# Reading antibody substitutions against a CPCC domain protein

The target is a cysteine-rich CPCC domain-containing protein from Oerskovia douganii: MTVGSARPENFPCPCCGYLVFESRPGSQSICPVCFWEDDEMQLRWPLLAGCSNKVSLVEAQANYQLLGASEERFLTKVRIAEKCESRSPGWRVIDLSRDIFEATLESWRPWPKDRVVLYWWTPQFWNLHPRLD

The starting binder is an antibody Fv: VH: QVQLQQSGPELVRPGVSVKISCKGSGHLFNEHVSHWVRQSHVKSLEWIGVIRVSDGEANYNQRFKGKATMTVDKSSSTAYLELARLTSEDSAIYYCSRYSVEDGKLVLYWGQGTTLTVSS VL: DIMLTQSPLSLPVSLGDQASISCRSSQGPDHENINTFFEWYLQKPGQSPKLLIYKVSKRSSGVPDRFSGSGSGTDFILKISRVEAEDLGVYYCFQAYHNPYTFGGGTKLEIK

Folding the sequences together gives this model.
Amino acid sequence: MTVGSARPENFPCPCCGYLVFESRPGSQSICPVCFWEDDEMQLRWPLLAGCSNKVSLVEAQANYQLLGASEERFLTKVRIAEKCESRSPGWRVIDLSRDIFEATLESWRPWPKDRVVLYWWTPQFWNLHPRLD
Amino acid sequence: QVQLQQSGPELVRPGVSVKISCKGSGHLFNEHVSHWVRQSHVKSLEWIGVIRVSDGEANYNQRFKGKATMTVDKSSSTAYLELARLTSEDSAIYYCSRYSVEDGKLVLYWGQGTTLTVSS
Amino acid sequence: DIMLTQSPLSLPVSLGDQASISCRSSQGPDHENINTFFEWYLQKPGQSPKLLIYKVSKRSSGVPDRFSGSGSGTDFILKISRVEAEDLGVYYCFQAYHNPYTFGGGTKLEIK
Repeated sequence: MTVGSARPENFPCPCCGYLVFESRPGSQSICPVCFWEDDEMQLRWPLLAGCSNKVSLVEAQANYQLLGASEERFLTKVRIAEKCESRSPGWRVIDLSRDIFEATLESWRPWPKDRVVLYWWTPQFWNLHPRLD
Repeated sequence: QVQLQQSGPELVRPGVSVKISCKGSGHLFNEHVSHWVRQSHVKSLEWIGVIRVSDGEANYNQRFKGKATMTVDKSSSTAYLELARLTSEDSAIYYCSRYSVEDGKLVLYWGQGTTLTVSS
Repeated sequence: DIMLTQSPLSLPVSLGDQASISCRSSQGPDHENINTFFEWYLQKPGQSPKLLIYKVSKRSSGVPDRFSGSGSGTDFILKISRVEAEDLGVYYCFQAYHNPYTFGGGTKLEIK
């Protein structure tokens, strides 16, 4: 846990990495850069589709890398990130061979008090230490 | 009609560098990515990488790191591919392409291709 | 790198025939929900490639409904229900579910 660290004014979109959201995961805001909607279910379970976003987070990231938006239908709606919208340090797409996620909709673990620990690319990610360690 | 216009053919000696351009017409491409692909008789189609036209964020095929450098000029909607230390193995047609949407369906616009010949 | 193996390499047909082109991937996507990042292209003589099918089975704008795509996992198929003279050229498959993105080696459709 980082002591004394200032909170960022904005929070990252997990699909494109830009600091565009005004609140922690679950705001339901739409990212203007890639058009991903901030759905905490799809952040916690990145293979889950058919929630606020039709596609899963993993699929949305692949669409963004290939096409430039979370889905092709949004290609006419997205915009570039503004100067004040930097990318979260260390952000990267999910690598399912490295990053450990709960089975879809598994609810054995309570929701974390601070949902920023759901960000897989950060040192605070709550699944960094596999059970067998 | 929407078009991608590439720079003309290049005939060069081994060891030099070249820079190929790909200019998009209109505002349709400012928010999109530009892909680079090459085609040779030996290896057919090879994906080189992708760059976002608006901010220059790039993702490279690892095989082309050190060989290829992609850049953009957002104000002119132009993407660039620079190829370094050319050898005869780099002789190919180089294409740029950009995804868009027409009538709710994905389309991919292609440049006309730039033929690069590296004399051995 | 993912190798995409197309068969046949050359496919001679008569006008009006059905044609099928297969593409086998050396490795499938890690999960089924990203297996849709698969495309088919046609390159006519002297032209740039043209997107025909995206997301395995969706036709790009302006592509006739005689073209259809299917498949999952490692095996994908492009079908042309009634070949026309304008369909002549080389067909390529393409995957974008693994980096780097890769193309198949091509299948030449020839009119007998």

The site includes helical target residues from Val58 to Leu75, with loop residues such as Tyr18, Leu47 and Ile80 around them. All structures and binding outcomes here are computer predictions, not measurements.

Numbering runs sequentially along each chain. Binder residues are marked heavy or light, and unmarked residues are the target's. Each round modifies the parent sequence, meaning the best design so far.

## Round 1

Problem: Light His31, in CDR-L1, rests against Leu47. What does His31Trp do?

Solution: Predicted binding is about unchanged, and the parent sequence stays. The larger ring also reaches Val58 and Leu96, but light Ile34 loses Val58, so the new contacts may amount to a trade.

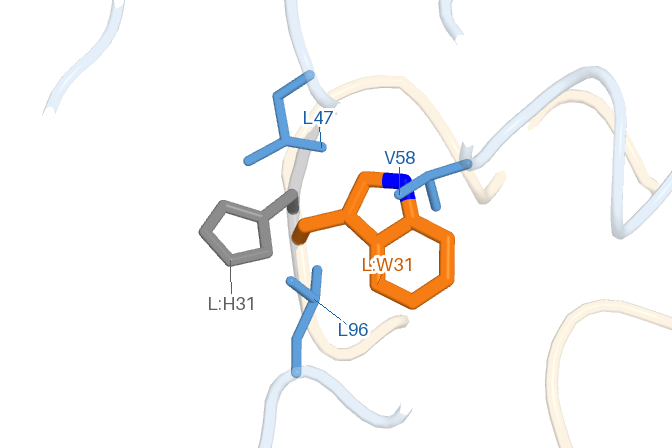
Light His31Trp near Leu47, Val58 and Leu96, with the old side chain gray, the new one orange and target residues blue. These views use one predicted model apiece and draw its polar contacts as dashes; the text goes by what most predictions agree on, which may be fewer bonds.

## Round 2

Problem: Light Tyr54, in the framework, grazes Glu72. How does Tyr54Asn fare?

Solution: The variant is expected to bind about as well and is set aside. Asparagine hydrogen-bonds to Glu72 while light Lys55 loses its salt bridge there, changes that plausibly cancel.

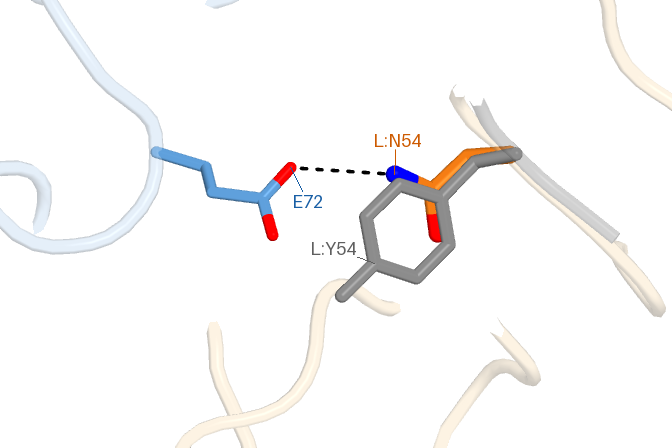
Light Tyr54Asn beside Glu72.

## Round 3

Problem: Heavy Ser54 (CDR-H2) touches Ile80, light Phe37 (CDR-L1) covers Glu59, Ala62 and Asn63, and light Tyr101 (CDR-L3) meets Leu66. What follows from heavy Ser54Thr with light Phe37Pro and Tyr101Leu?

Solution: This is expected to be a much weaker binder and is dropped. Threonine keeps Ile80, but proline makes no lasting contact and leucine only brushes Leu66. Removing both aromatic rings probably uncovers the helix, though no substitution can be blamed individually.

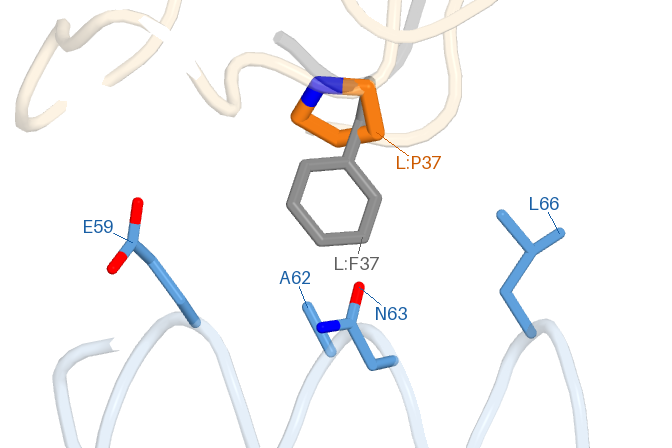
Light Phe37Pro with Glu59, Ala62, Asn63 and Leu66.

## Round 4

Problem: Heavy His32 (CDR-H1) touches Leu75 and hydrogen-bonds to its backbone. Light His31 contacts Leu47, and light Tyr101 contacts Leu66. What about heavy His32Met with light His31Met and Tyr101Asn?

Solution: A much weaker binder is expected, so the parent sequence stands. Heavy Met32 lacks the hydrogen bond, light Met31 lets go of Leu47, and light Asn101 scarcely reaches Leu66. Light Tyr101 is also replaced in round 3, which suggests, without proving, that its ring matters.

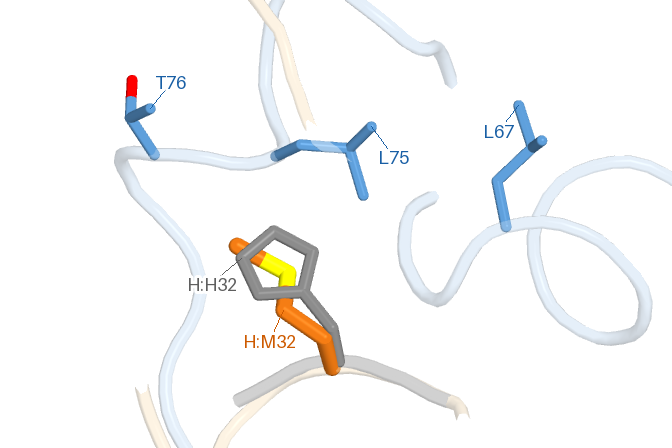
Heavy His32Met near Leu67, Leu75 and Thr76.

## Round 5

Problem: Light Ile34, in CDR-L1, lies against Val58 and Glu59. Does Ile34Leu matter?

Solution: The variant is expected to be a stronger binder and becomes the parent sequence. Leucine retains only Val58, while neighboring light Asn33 now nestles against Leu47. The contacts do not clearly explain the gain, but branching farther from the backbone may let the loop settle better.

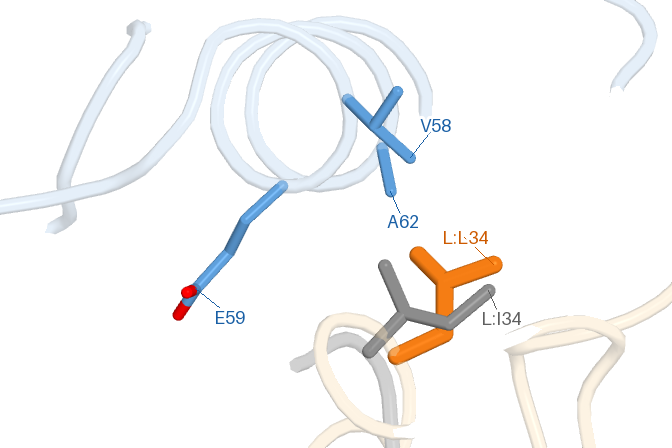
Light Ile34Leu beside Val58, Glu59 and Ala62.

## Round 6

Problem: Light Asn33, in CDR-L1, touches Leu47 and hydrogen-bonds to Ser56. What is the effect of Asn33Trp?

Solution: It is expected to give a weaker binder and is discarded. Tryptophan spreads over Leu47, Val58 and Glu59 without the hydrogen bond, and light Leu34 loses Val58. The bulky ring probably crowds out its neighbor.

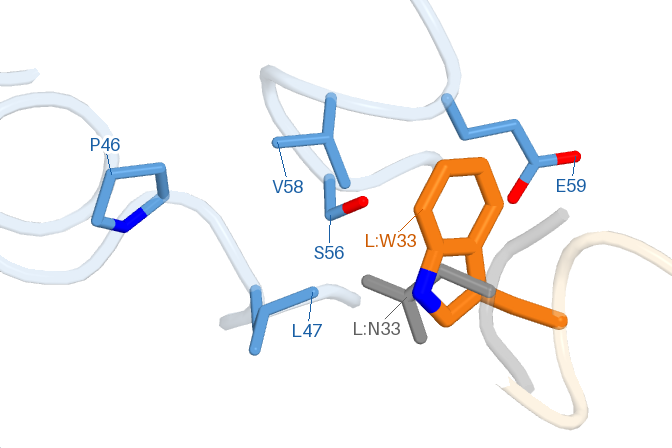
Light Asn33Trp among Leu47, Ser56, Val58 and Glu59.

## Round 7

Problem: Heavy Asn59, in CDR-H2, skims Gln65. What does the longer amide of Asn59Gln do?

Solution: No real change in binding is predicted, and asparagine stays. Glutamine also only skims Gln65, so the extra length seems to add little.

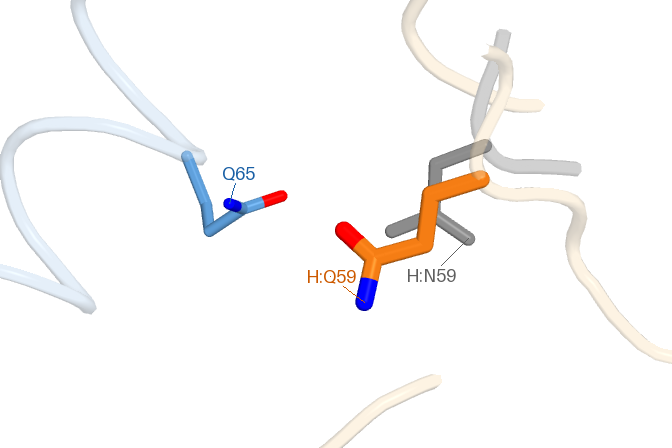
Heavy Asn59Gln beside Gln65.

## Round 8

Problem: Heavy Asn30 (CDR-H1) brushes Leu75, heavy Asp55 (CDR-H2) hydrogen-bonds to Tyr18, and light Leu34 touches Val58. How do heavy Asn30Arg and Asp55Lys fare with light Leu34Ile?

Solution: The combination is expected to be a much weaker binder and is rejected. The antibody sits differently, and none of the new residues holds a contact. Added positive charge may suit the Arg79 and Arg87 region poorly, but undoing round 5 could also contribute.

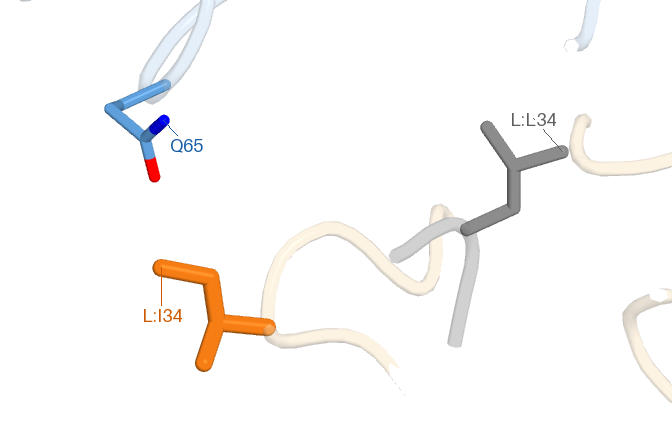
Light Leu34Ile with Gln65, the old binder overlaid on the new pose.

## Round 9

Problem: Heavy His32 touches Leu75 and Val78 and bonds to the Leu75 backbone. Heavy Arg52 (CDR-H2) lies against Tyr64 and Gln65, hydrogen-bonding to both. Light Asn33 meets Leu47 and Ser56. What comes of heavy His32Gln and Arg52Phe with light Asn33Ser?

Solution: A stronger binder is expected, and all three substitutions enter the parent sequence. Glutamine fits against Gly68, Val78, Arg79 and Ile80 and hydrogen-bonds to the Arg79 backbone. Phenylalanine covers Tyr64 and Gln65, and serine keeps the Ser56 bond. Heavy Asn30 gains a bond to the Leu67 backbone, though heavy Glu57 loses its salt bridge with Arg87. Closer packing and less positive charge near Arg87 may both help, but the credit cannot be divided.

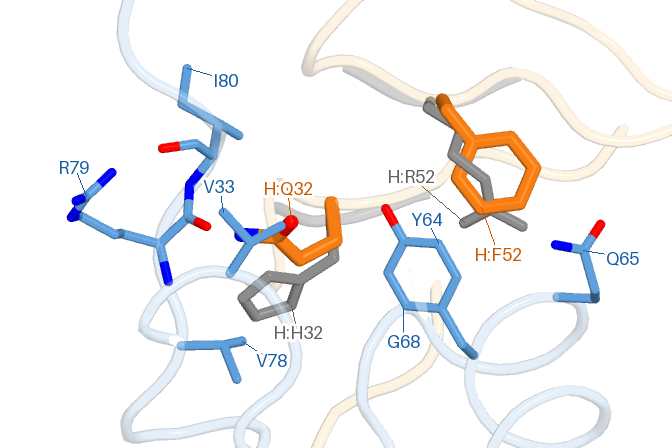
Heavy His32Gln and Arg52Phe with Tyr64, Gln65, Gly68, Val78, Arg79 and Ile80.

## Round 10

Problem: Light Ser33 hydrogen-bonds to Ser56. What happens with Ser33Lys?

Solution: Expected binding holds roughly level, and serine is retained. Lysine exchanges the bond for contact with Leu47 and Glu59. The bond thus looks replaceable, pointing to tryptophan's rigid bulk as the trouble in round 6.

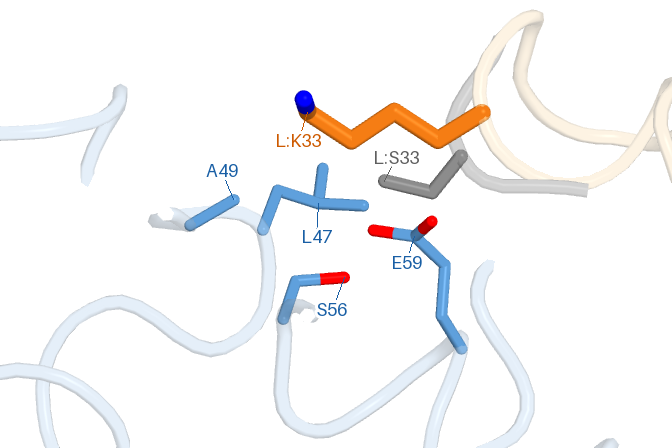
Light Ser33Lys near Leu47, Ser56 and Glu59.

## Round 11

Problem: Heavy Glu31 (CDR-H1) grazes Ile80, light Phe37 spans Glu59, Ala62, Asn63 and Leu66, and light Ala96 (CDR-L3) touches Leu66. What do heavy Glu31Tyr and light Phe37Leu and Ala96Val do together?

Solution: They are expected to yield a comparable binder and are not kept. Tyrosine still grazes Ile80, valine keeps Leu66, and leucine only brushes Ala62 and Asn63. A new hydrogen bond from light Thr36 to Glu59 may compensate. The light Phe37 ring appears dispensable in this combination, so its loss alone may not explain round 3.

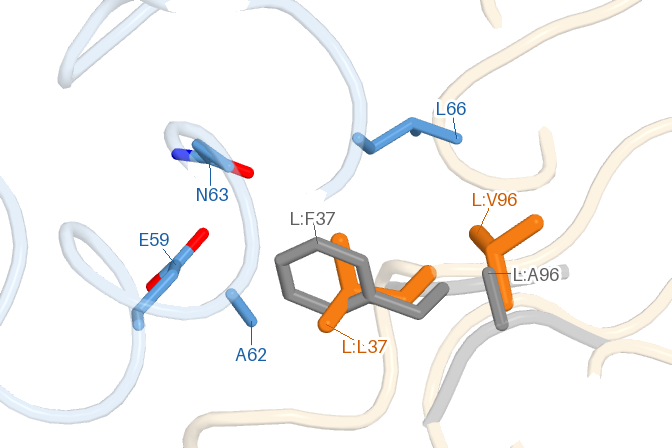
Light Phe37Leu and Ala96Val with Glu59, Ala62, Asn63 and Leu66.

## Round 12

Problem: Heavy Tyr99, in CDR-H3, sits against Leu66 and Leu67. How does Tyr99Trp compare?

Solution: Similar binding is predicted, leaving tyrosine in place. Tryptophan keeps both leucines and bonds to the Leu66 backbone, but light Phe37 loses Leu66 and heavy Gln32 loosens against Arg79. Either large ring seems adequate.

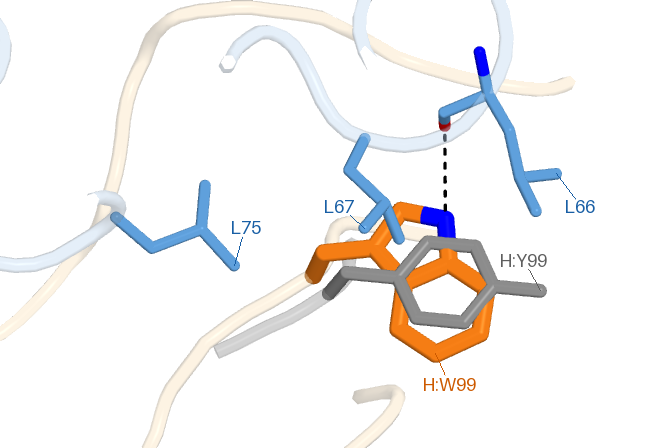
Heavy Tyr99Trp near Leu66, Leu67 and Leu75.

## Round 13

Problem: Heavy Val53, in CDR-H2, leans on Ile80. What does Val53Gln change?

Solution: The expected strength hardly moves, and the parent sequence remains. Glutamine also leans on Ile80, suggesting that its carbon stem can stand in for valine.

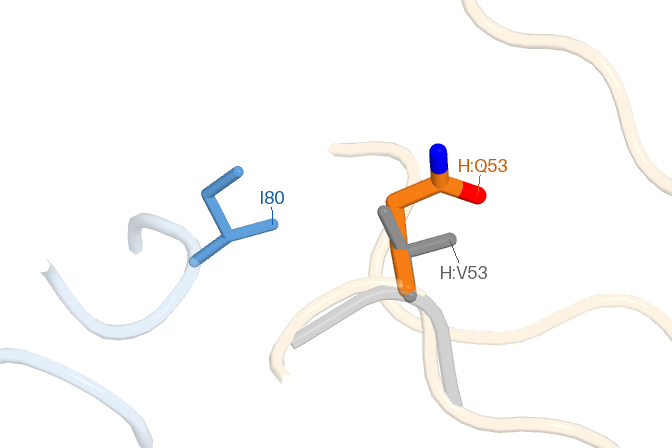
Heavy Val53Gln beside Ile80.

## Round 14

Problem: Heavy Gln32 touches Gly68 and Val78 through Ile80, bonding to the Arg79 backbone. Heavy Phe52 covers Tyr64 and Gln65, and heavy Tyr99 covers Leu66 and Leu67. What results from Gln32Ile, Phe52Met and Tyr99Ser?

Solution: This variant is expected to be a weaker binder and is left behind. Methionine preserves the contacts, but isoleucine loses Ile80 and the backbone bond, and serine loses Leu66. Heavy Asn30 also releases the Leu67 backbone. Any of these losses could contribute.

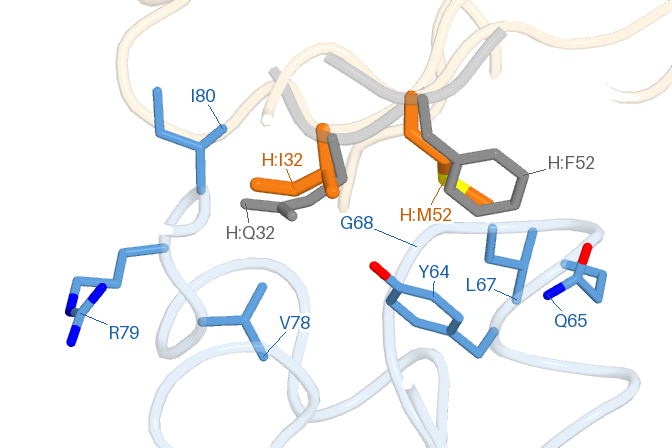
Heavy Gln32Ile and Phe52Met with Tyr64, Gln65, Gly68, Val78, Arg79 and Ile80.

## Round 15

Problem: Heavy His35, in CDR-H1, touches Leu66 and hydrogen-bonds to its backbone. What does His35Phe do?

Solution: A weaker binder is expected, so histidine stays. Phenylalanine still touches Leu66 but cannot make the bond, probably leaving a backbone group without a partner. Hydrogen bonds from heavy Asn30 and light Ser33 also disappear.

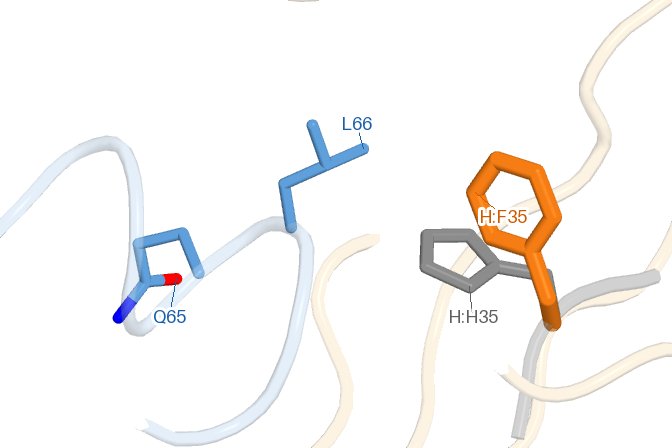
Heavy His35Phe beside Gln65 and Leu66.

## What this target wants

The best design comes from round 9 and carries heavy His32Gln and Arg52Phe with light Asn33Ser and Ile34Leu. Its interface is modelled with confidence, and it is expected to be a much stronger binder than the start.

Its sequence is: VH: QVQLQQSGPELVRPGVSVKISCKGSGHLFNEQVSHWVRQSHVKSLEWIGVIFVSDGEANYNQRFKGKATMTVDKSSSTAYLELARLTSEDSAIYYCSRYSVEDGKLVLYWGQGTTLTVSS VL: DIMLTQSPLSLPVSLGDQASISCRSSQGPDHESLNTFFEWYLQKPGQSPKLLIYKVSKRSSGVPDRFSGSGSGTDFILKISRVEAEDLGVYYCFQAYHNPYTFGGGTKLEIK

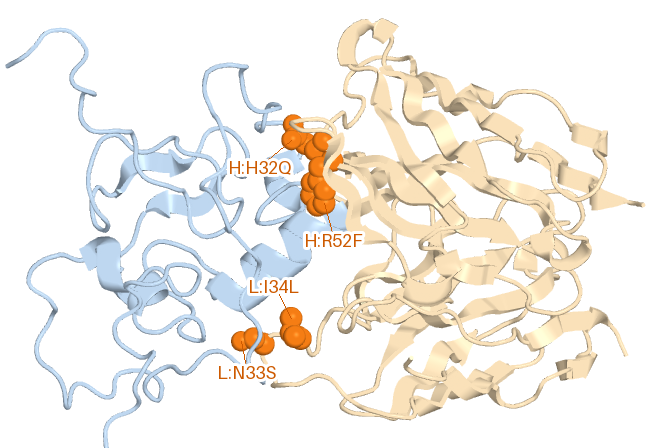
The final complex, with the target pale blue, the binder pale orange and side chains that differ from the start as orange spheres.

The predictions favor covering Leu66 and Leu67 with large rings at heavy 99 and probably light 101, while heavy His35 bonds to the Leu66 backbone. Near Val58 they favor leucine over isoleucine at light 34, beside a small or flexible polar residue at light 33.

On evidence from grouped substitutions, they also favor glutamine at heavy 32 for the Arg79 backbone, phenylalanine at heavy 52 over Tyr64 and Gln65, and aspartate at heavy 55 facing Tyr18 and Arg87.

They disfavor tryptophan at light 33 and phenylalanine at heavy 35 and, less certainly, proline at light 37 and positive charge at heavy 30 and 55. Extra contacts bring little predicted benefit when a neighboring residue loses its own.